# Mutating a minibinder against a VCBS repeat-containing protein

The target is a VCBS repeat-containing protein from a Cyclobacteriaceae bacterium.

Target sequence: MKKIFFTYWLLSFGFAFEVNGQDNQWLLQERLPDWAKQILSKHEFENTYLLSEFINPFYLEADFNGDSKMDIAIAIENKSSHKKGFIILHNSTDESFIIGAGKDFGNGGDDFKWMDIWKVQRNLTIHQLVYKANGDIDYSKPVTLKNAAIFIAKSESGSSTIYWDGTTYKWAQTSE

Starting binder: DKEREEQRERELKRLFKVLYKVEKKIMVVMMKIIDVMDSDEDDEETDAELDKLFNELQRLVALYFKVLKLIIEVLQSQ

Backbone model:
């Protein structure tokens, strides 16, 4: 009997380097600050979404809403559709905002799987594209952001900025 | 740039804390395995307990190496 366990233990090492789904979710949560973990532990989030590593870095930290507290944007996916996106958490207000992951947002659709670059936009001057009625680019206008924002892009393609306007998150297309 | 470096250090601190948690869990499971292996009993209940403990150990070892890989990746990201 105990000899059989030694044999099974040796055979099992072939699989020792693969982390199961529950452990992977636990590890992704442990990589987050405690305040963010507390918000995400609510049953409502866990019923619909998983943390996801579809993009690097796994999360972005900045003061997104201008209240001098560090906020966080975290990569996620929808459990049932597997559509990708992210959740933004506001540290002081416990507010959360879903971008993509099965919800349409800006010009990105409801699946942000196409997004392969994201980072904190710290330069507060951006140039938003303005379109003609036929969908062609007309001109670009300078927009002054109040806070750090989220730059998103597909490499060698278009880019956008997602920013807090004082009430909600907005989309500014910055290149195509 | 300074904020990026601070974020990286916070992430490393959290990852090392996780590594320590996993190491402690591995030690606990290994001590339980030793206790069962040192017992005089070699029956169906003992076999079931060992199977559970070795599965737990395999799970924790996989997790340990994953955390190490993440730490290395953060250190390499500059």
């Amino acid at each position: 009997m105990k000899k059989i366990f030694f044999t099974y233990w040796l055979l099992s090492f072939g699989f020792a380097f693969e982390v199961n789904g529950q452990d992977n979710q636990w590890l992704l949560q442990e990589r987050l600050p405690d305040w963010a973990k507390q918000i995400l532990s609510k049953h409502e989030f866990e019923n619909t979404y998983l943390l996801s590593e579809f993009i690097n870095p796994f999360y972005l930290e900045a003061d997104f809403n201008g209240d001098s507290k560090m906020d966080i944007a975290i990569a996620i996916e929808n459990k049932s559709s597997h559509k990708k996106g992210f959740i933004i958490l506001h540290n002081s207000t416990d507010e959360s905002f879903i971008i993509g992951a099965g919800k349409d947002f800006g010009n990105g659709g409801d699946d942000f799987k196409w997004m392969d670059i994201w980072k904190v936009q710290r330069n507060l001057t951006i140039h938003q594209l303005v379109y003609k009625a036929n969908g062609d680019i007309d001109y670009s206008k300078p927009v002054t952001l109040k806070n750090a924002a989220i730059f998103i892009a597909k490499s060698e393609s278009g880019s956008s900025t997602i920013y807090w306007d004082g009430t909600t998150y907005k989309w500014a297309q910055t290149s195509e | 740039d300074k904020e990026r470096e601070e974020q990286r250090e916070r992430e490393l601190k959290r990852l090392f804390k996780v590594l320590y948690k996993v190491e402690k869990k591995i030690m606990v499971v290994m001590m339980k395995i030793i206790d069962v292996m040192d017992s005089d009993e070699d029956d169906e209940e003992t076999d079931a307990e060992l199977d559970k403990l070795f599965n737990e150990l395999q799970r924790l070892v996989a997790l340990y190496f994953k955390v190490l890989k993440l730490i290395i990746e953060v250190l390499q990201s500059q």

All structures here are computer models, and every effect on binding is predicted from them rather than measured.

## Both binder helices and their partners

Problem: The binder's Lys21, in helix 1, forms a salt bridge with target Glu30 but lies near the like charge of target Lys37. What does K21F do?

Solution: The candidate ranks about level with its parent, the best design so far, which stays. Phe21 rests against target Trp26, so aromatic packing may offset the lost salt bridge.

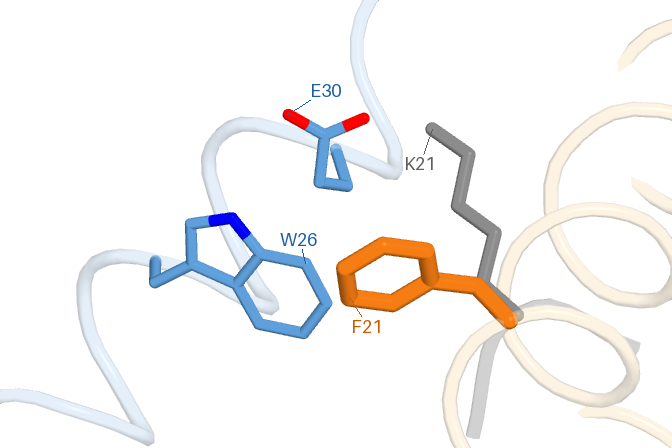
K21F, with the old side chain gray, the new one orange, and target Trp26 and Glu30 blue. Throughout, dashed lines are the polar contacts of just the one model drawn; the description keeps to bonds found in a majority of the models.

Problem: Asp47, in binder helix 2, touches target Met1. Does lengthening it with D47E matter?

Solution: The model sees little difference. Glu47 keeps both the charge and the contact, which probably explains why.

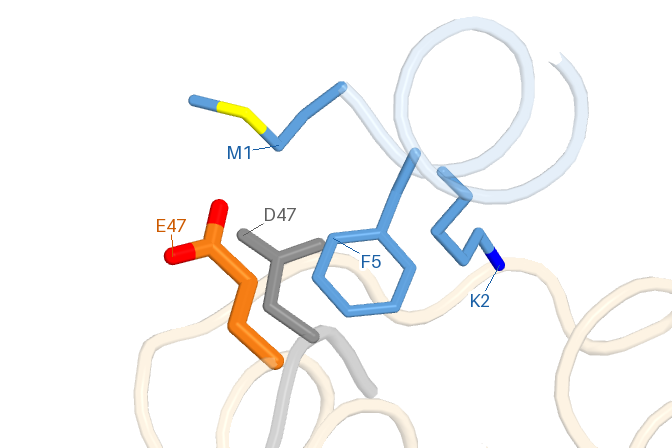
D47E beside target Met1, Lys2 and Phe5.

Problem: D47K reverses that charge, while L63H replaces a helix 2 leucine lying against target Asp23, Trp26 and Leu27. How does the pair fare?

Solution: It ranks far worse. Binder Lys47 finds no stable partner, His63 retains only Trp26, and two backbone hydrogen bonds to target Lys2 disappear. A polar ring may suit the hydrophobic patch poorly, and Lys47 may repel Lys2, but neither mutation can be singled out.

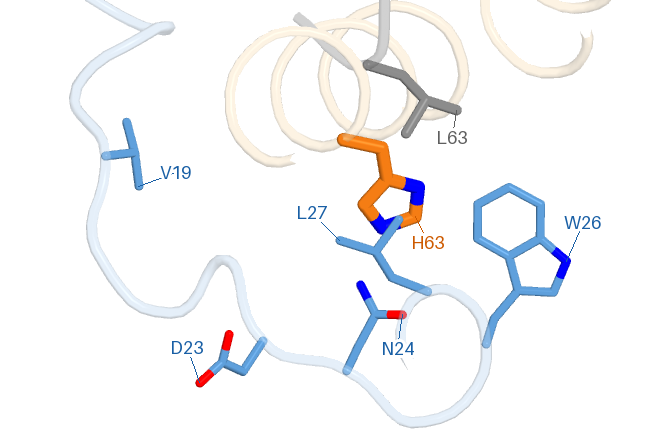
L63H among target Asp23, Trp26 and Leu27.

Problem: Arg14, in binder helix 1, lies along target Arg31, Leu32 and Pro33, hydrogen bonding to the target's Tyr59 and Arg31 backbone. Binder Asp51 touches target Phe5. What follows from R14N with D51E?

Solution: Together they are expected to hurt. Asn14 keeps only the backbone bond, and Glu51 leaves Phe5. Lost packing at either site could be responsible.

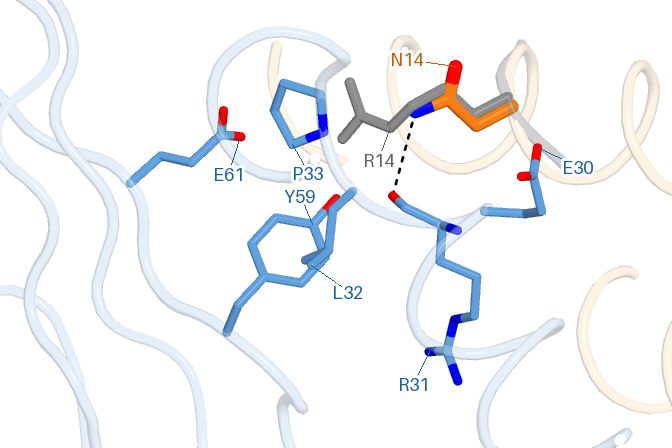
R14N with target Arg31, Leu32, Pro33 and Tyr59.

Problem: Near the binder's N-terminus, Glu3 makes a salt bridge with target Arg122. What if E3D shortens it?

Solution: The ranking hardly moves. Asp3 still reaches Arg122, so either acid seems to serve.

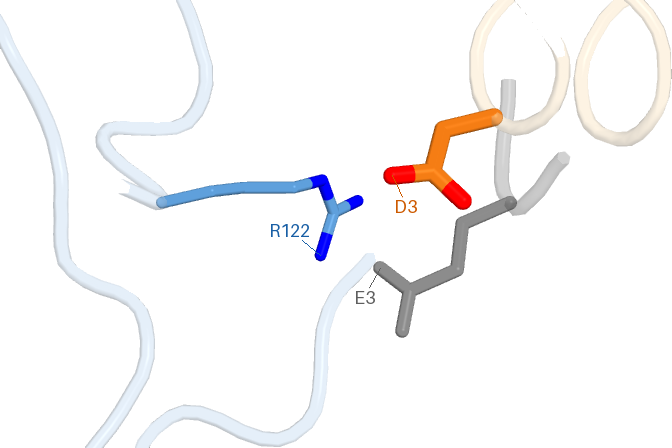
E3D opposite target Arg122.

Problem: R14Q puts a neutral amide where binder Arg14 meets target Arg31 through Pro33 and Tyr59. How does it compare?

Solution: It is computed to be roughly neutral. Gln14 lies against Arg31 and hydrogen bonds to the target's Glu30 backbone, which may make up for the contacts it gives up.

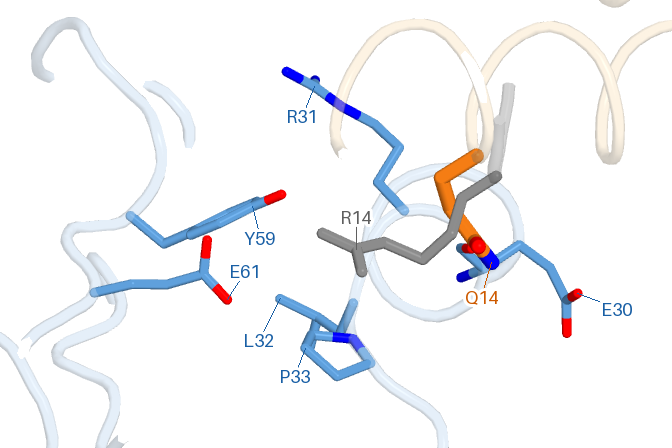
R14Q near target Glu30, Arg31 and Tyr59.

## Around the binder's loop

Problem: Binder Val36, late in helix 1, grazes target Lys2, and binder Leu50 sits against target Phe5. What do V36R and L50T do together?

Solution: By the model, this candidate is about as likely to bind as the parent. Neither new residue holds a lasting contact, and two backbone bonds to Lys2 vanish. The contacts do not explain why this costs so little.

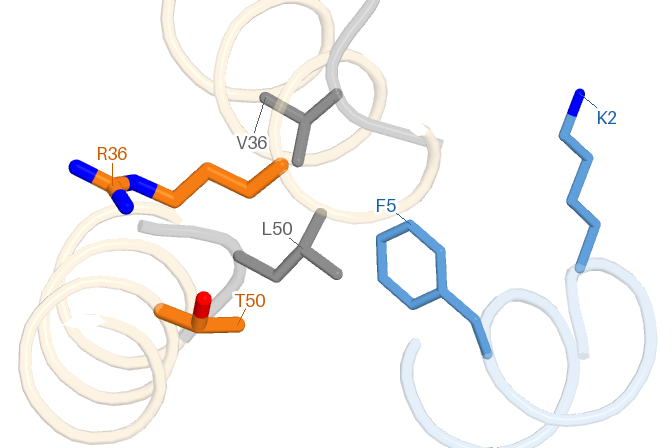
V36R and L50T with target Lys2 and Phe5.

Problem: Asp42, in the binder's loop, touches target Met1. What is the effect of making it hydrophobic with D42L?

Solution: No real change is predicted, and the starting design remains the parent. Leu42 does not settle against the target, and the same bonds to target Lys2 go, suggesting that this end of the interface contributes little.

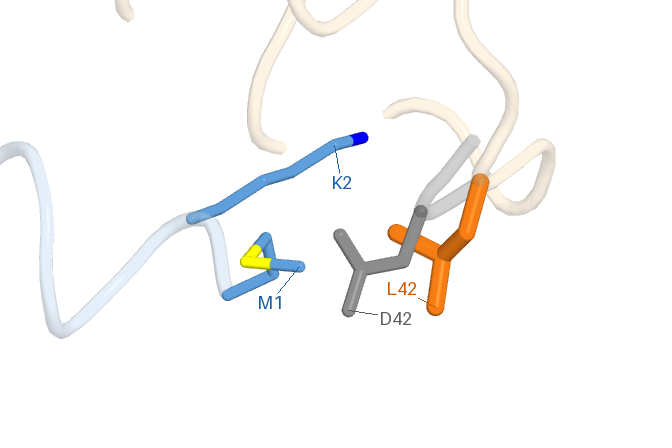
D42L next to target Met1 and Lys2.

## Charged residues along the helices

Problem: R14M removes the arginine lying along target Arg31 through Pro33, and R59Y removes a helix 2 arginine that pairs with target Asp23. How does this candidate rank?

Solution: Far worse than the parent. The model cannot place the binder reliably, so there are no new contacts to interpret. Losing two polar anchors at once may be the cause, though their separate shares are unknown.

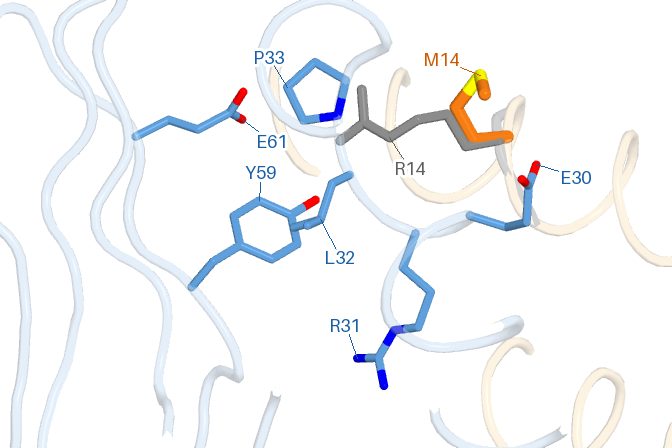
R14M, laid onto the parent's pose, with target Arg31, Tyr59 and Glu61.

Problem: Glu11, in binder helix 1, forms a salt bridge with target Arg31. What happens when E11A trims it?

Solution: The mutation is computed to be favorable, and this candidate becomes the parent. Ala11 only brushes target Tyr59. Binder Arg14 gains a salt bridge with target Glu61 while losing its contact with target Leu32 and its bond to the Arg31 backbone. Removing a neighboring acid may free Arg14, but the same bridge appears in candidates that rank no better, so it cannot be the whole explanation. Alanine's preference for helices may also contribute.

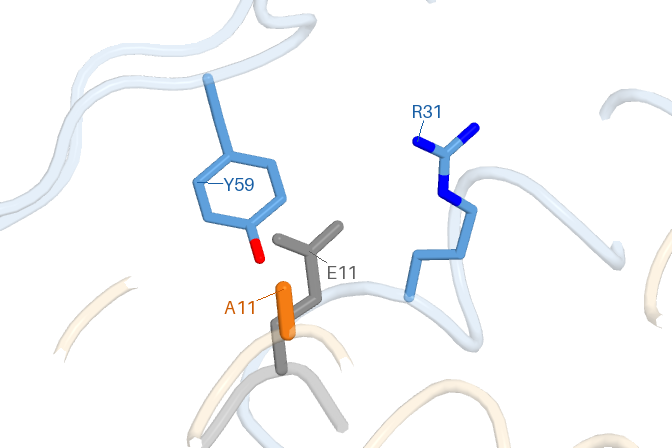
E11A with target Arg31 and Tyr59.

## Helix 2 and the target's N-terminal helix

Problem: With E11A in place, binder Asp47 still touches target Met1. What does D47L do?

Solution: It ranks about the same and is not kept. Leu47 spreads across target Met1, Lys2 and Phe5, yet extra packing at this end apparently counts for little.

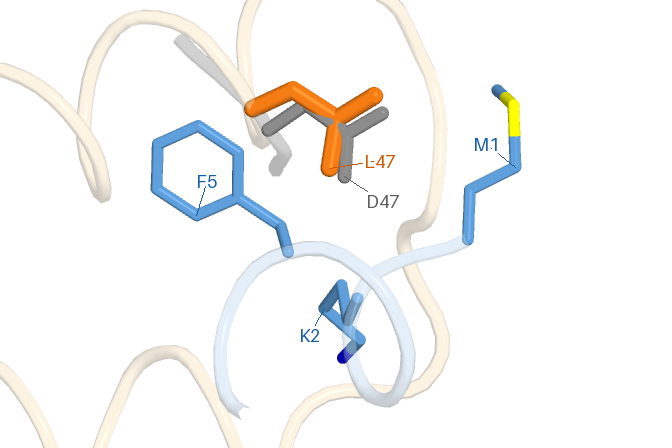
D47L against target Met1, Lys2 and Phe5.

Problem: Binder Phe54 leans on target Trp9. Does exchanging its ring for a branched chain, F54L, change anything?

Solution: It is expected neither to help nor to hurt. Leu54 contacts target Phe6 and Trp9 and makes a backbone hydrogen bond to Trp9, so a nonaromatic hydrophobic residue seems sufficient.

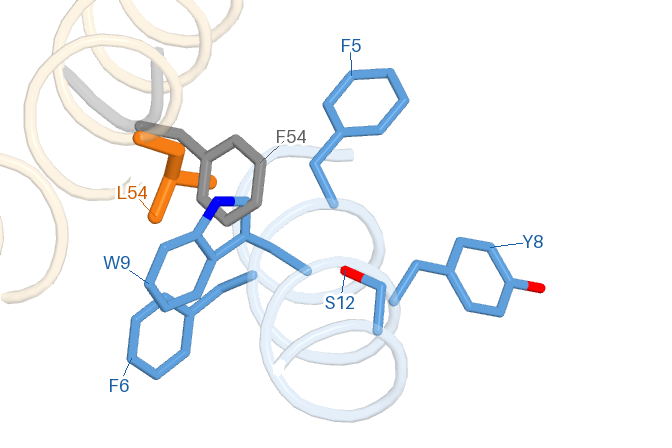
F54L among target Phe5, Phe6 and Trp9.

## Along the target's two contact helices

Problem: Val18, in binder helix 1, contacts target Trp26 and Glu30, while binder Asp47 meets target Met1. What comes of combining V18A with D47L?

Solution: The candidate is more likely to bind, by the model, and both mutations join E11A in the parent. Ala18 touches only Glu30, and Leu47 touches target Met1 and Lys2. Binder Lys21 now reaches Trp26, and binder Arg14 adds packing against target Arg31 and Leu32. Since D47L alone is neutral, V18A probably supplies the gain, by itself or in concert with it. The smaller side chain may let its neighbors settle closer.

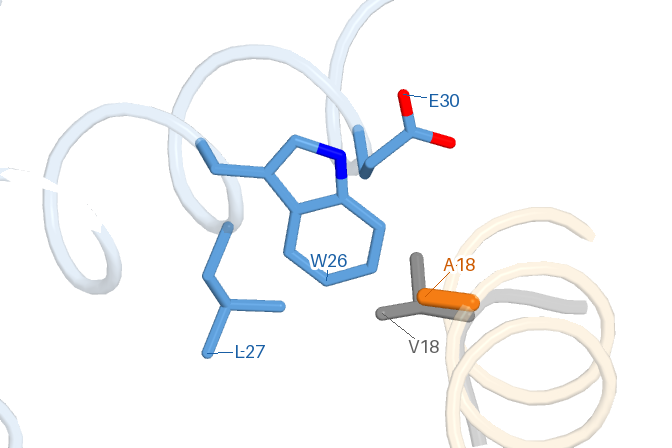
V18A facing target Trp26, Leu27 and Glu30.

Problem: Binder Arg14 now spans target Arg31 through Pro33, hydrogen bonds to target Tyr59 and pairs with target Glu61. What does R14N do alone?

Solution: It is computed to be unfavorable. Asn14 contacts only Arg31, and a salt bridge from binder Lys17 to target Asp34 is lost too. Because neutral glutamine is tolerated in the starting design, asparagine's shorter reach or poorer fit in a helix is a likelier cause than charge alone.

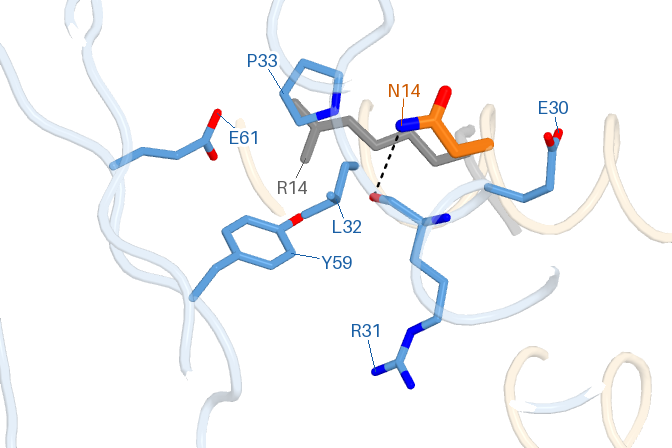
R14N beside target Arg31, Pro33, Tyr59 and Glu61.

Problem: Binder Phe54 now contacts target Phe5, Phe6 and Trp9, and binder Val61 touches target Phe13. What if F54L and V61F shift the aromatic ring along helix 2?

Solution: The ranking is essentially unchanged, so the parent stays. Leu54 keeps Phe6 and Trp9, while Phe61 reaches both Trp9 and Phe13. Packing gained and lost may balance.

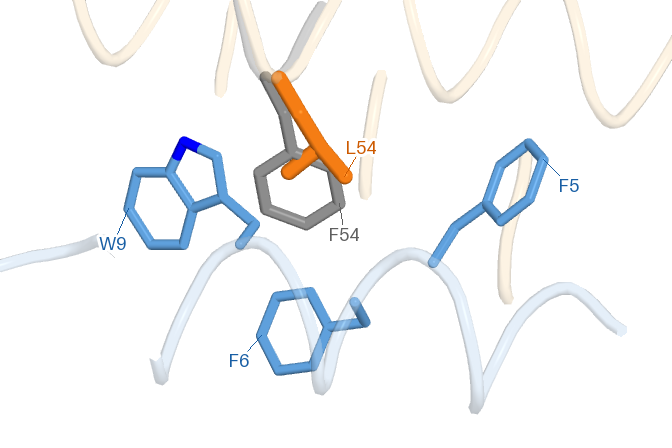
F54L with target Phe5, Phe6 and Trp9.

## The whole interface

The best design carries E11A, V18A and D47L. It ranks better than the start, and its interface is predicted with confidence.

Final binder: DKEREEQRERALKRLFKALYKVEKKIMVVMMKIIDVMDSDEDDEETLAELDKLFNELQRLVALYFKVLKLIIEVLQSQ

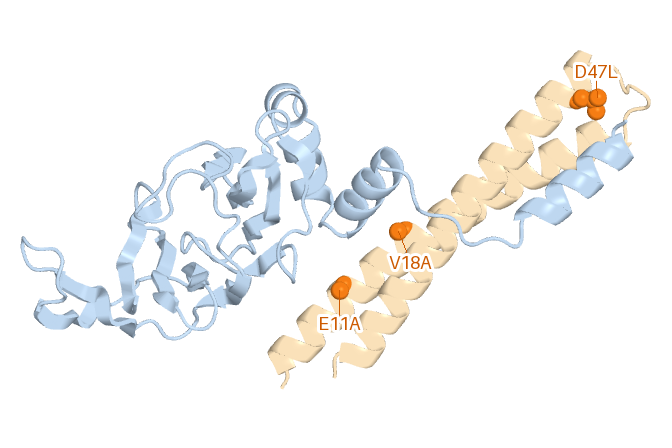
The final complex, with the target pale blue, the binder pale orange, and the E11A, V18A and D47L side chains as orange spheres.

On binder helix 1, the predictions favor alanine at positions 11 and 18, flanking a long polar side chain at 14. Arginine there reaches the target's Arg31 through Pro33, Tyr59 and Glu61. Glutamine is tolerated in the starting design, whereas asparagine is best avoided. Either acid at binder position 3 pairs with target Arg122.

On helix 2, the favored design keeps hydrophobic Leu63 against target Trp26 and Leu27, and positive Arg59 against target Asp23. Evidence for both comes only from double mutations, so the combinations to avoid are D47K with L63H and R14M with R59Y. Binder positions 54 and 61 accept the hydrophobic alternatives tried against the target's aromatic N-terminal helix, while adding or removing contacts near target Met1 and Lys2 does little by itself for predicted binding.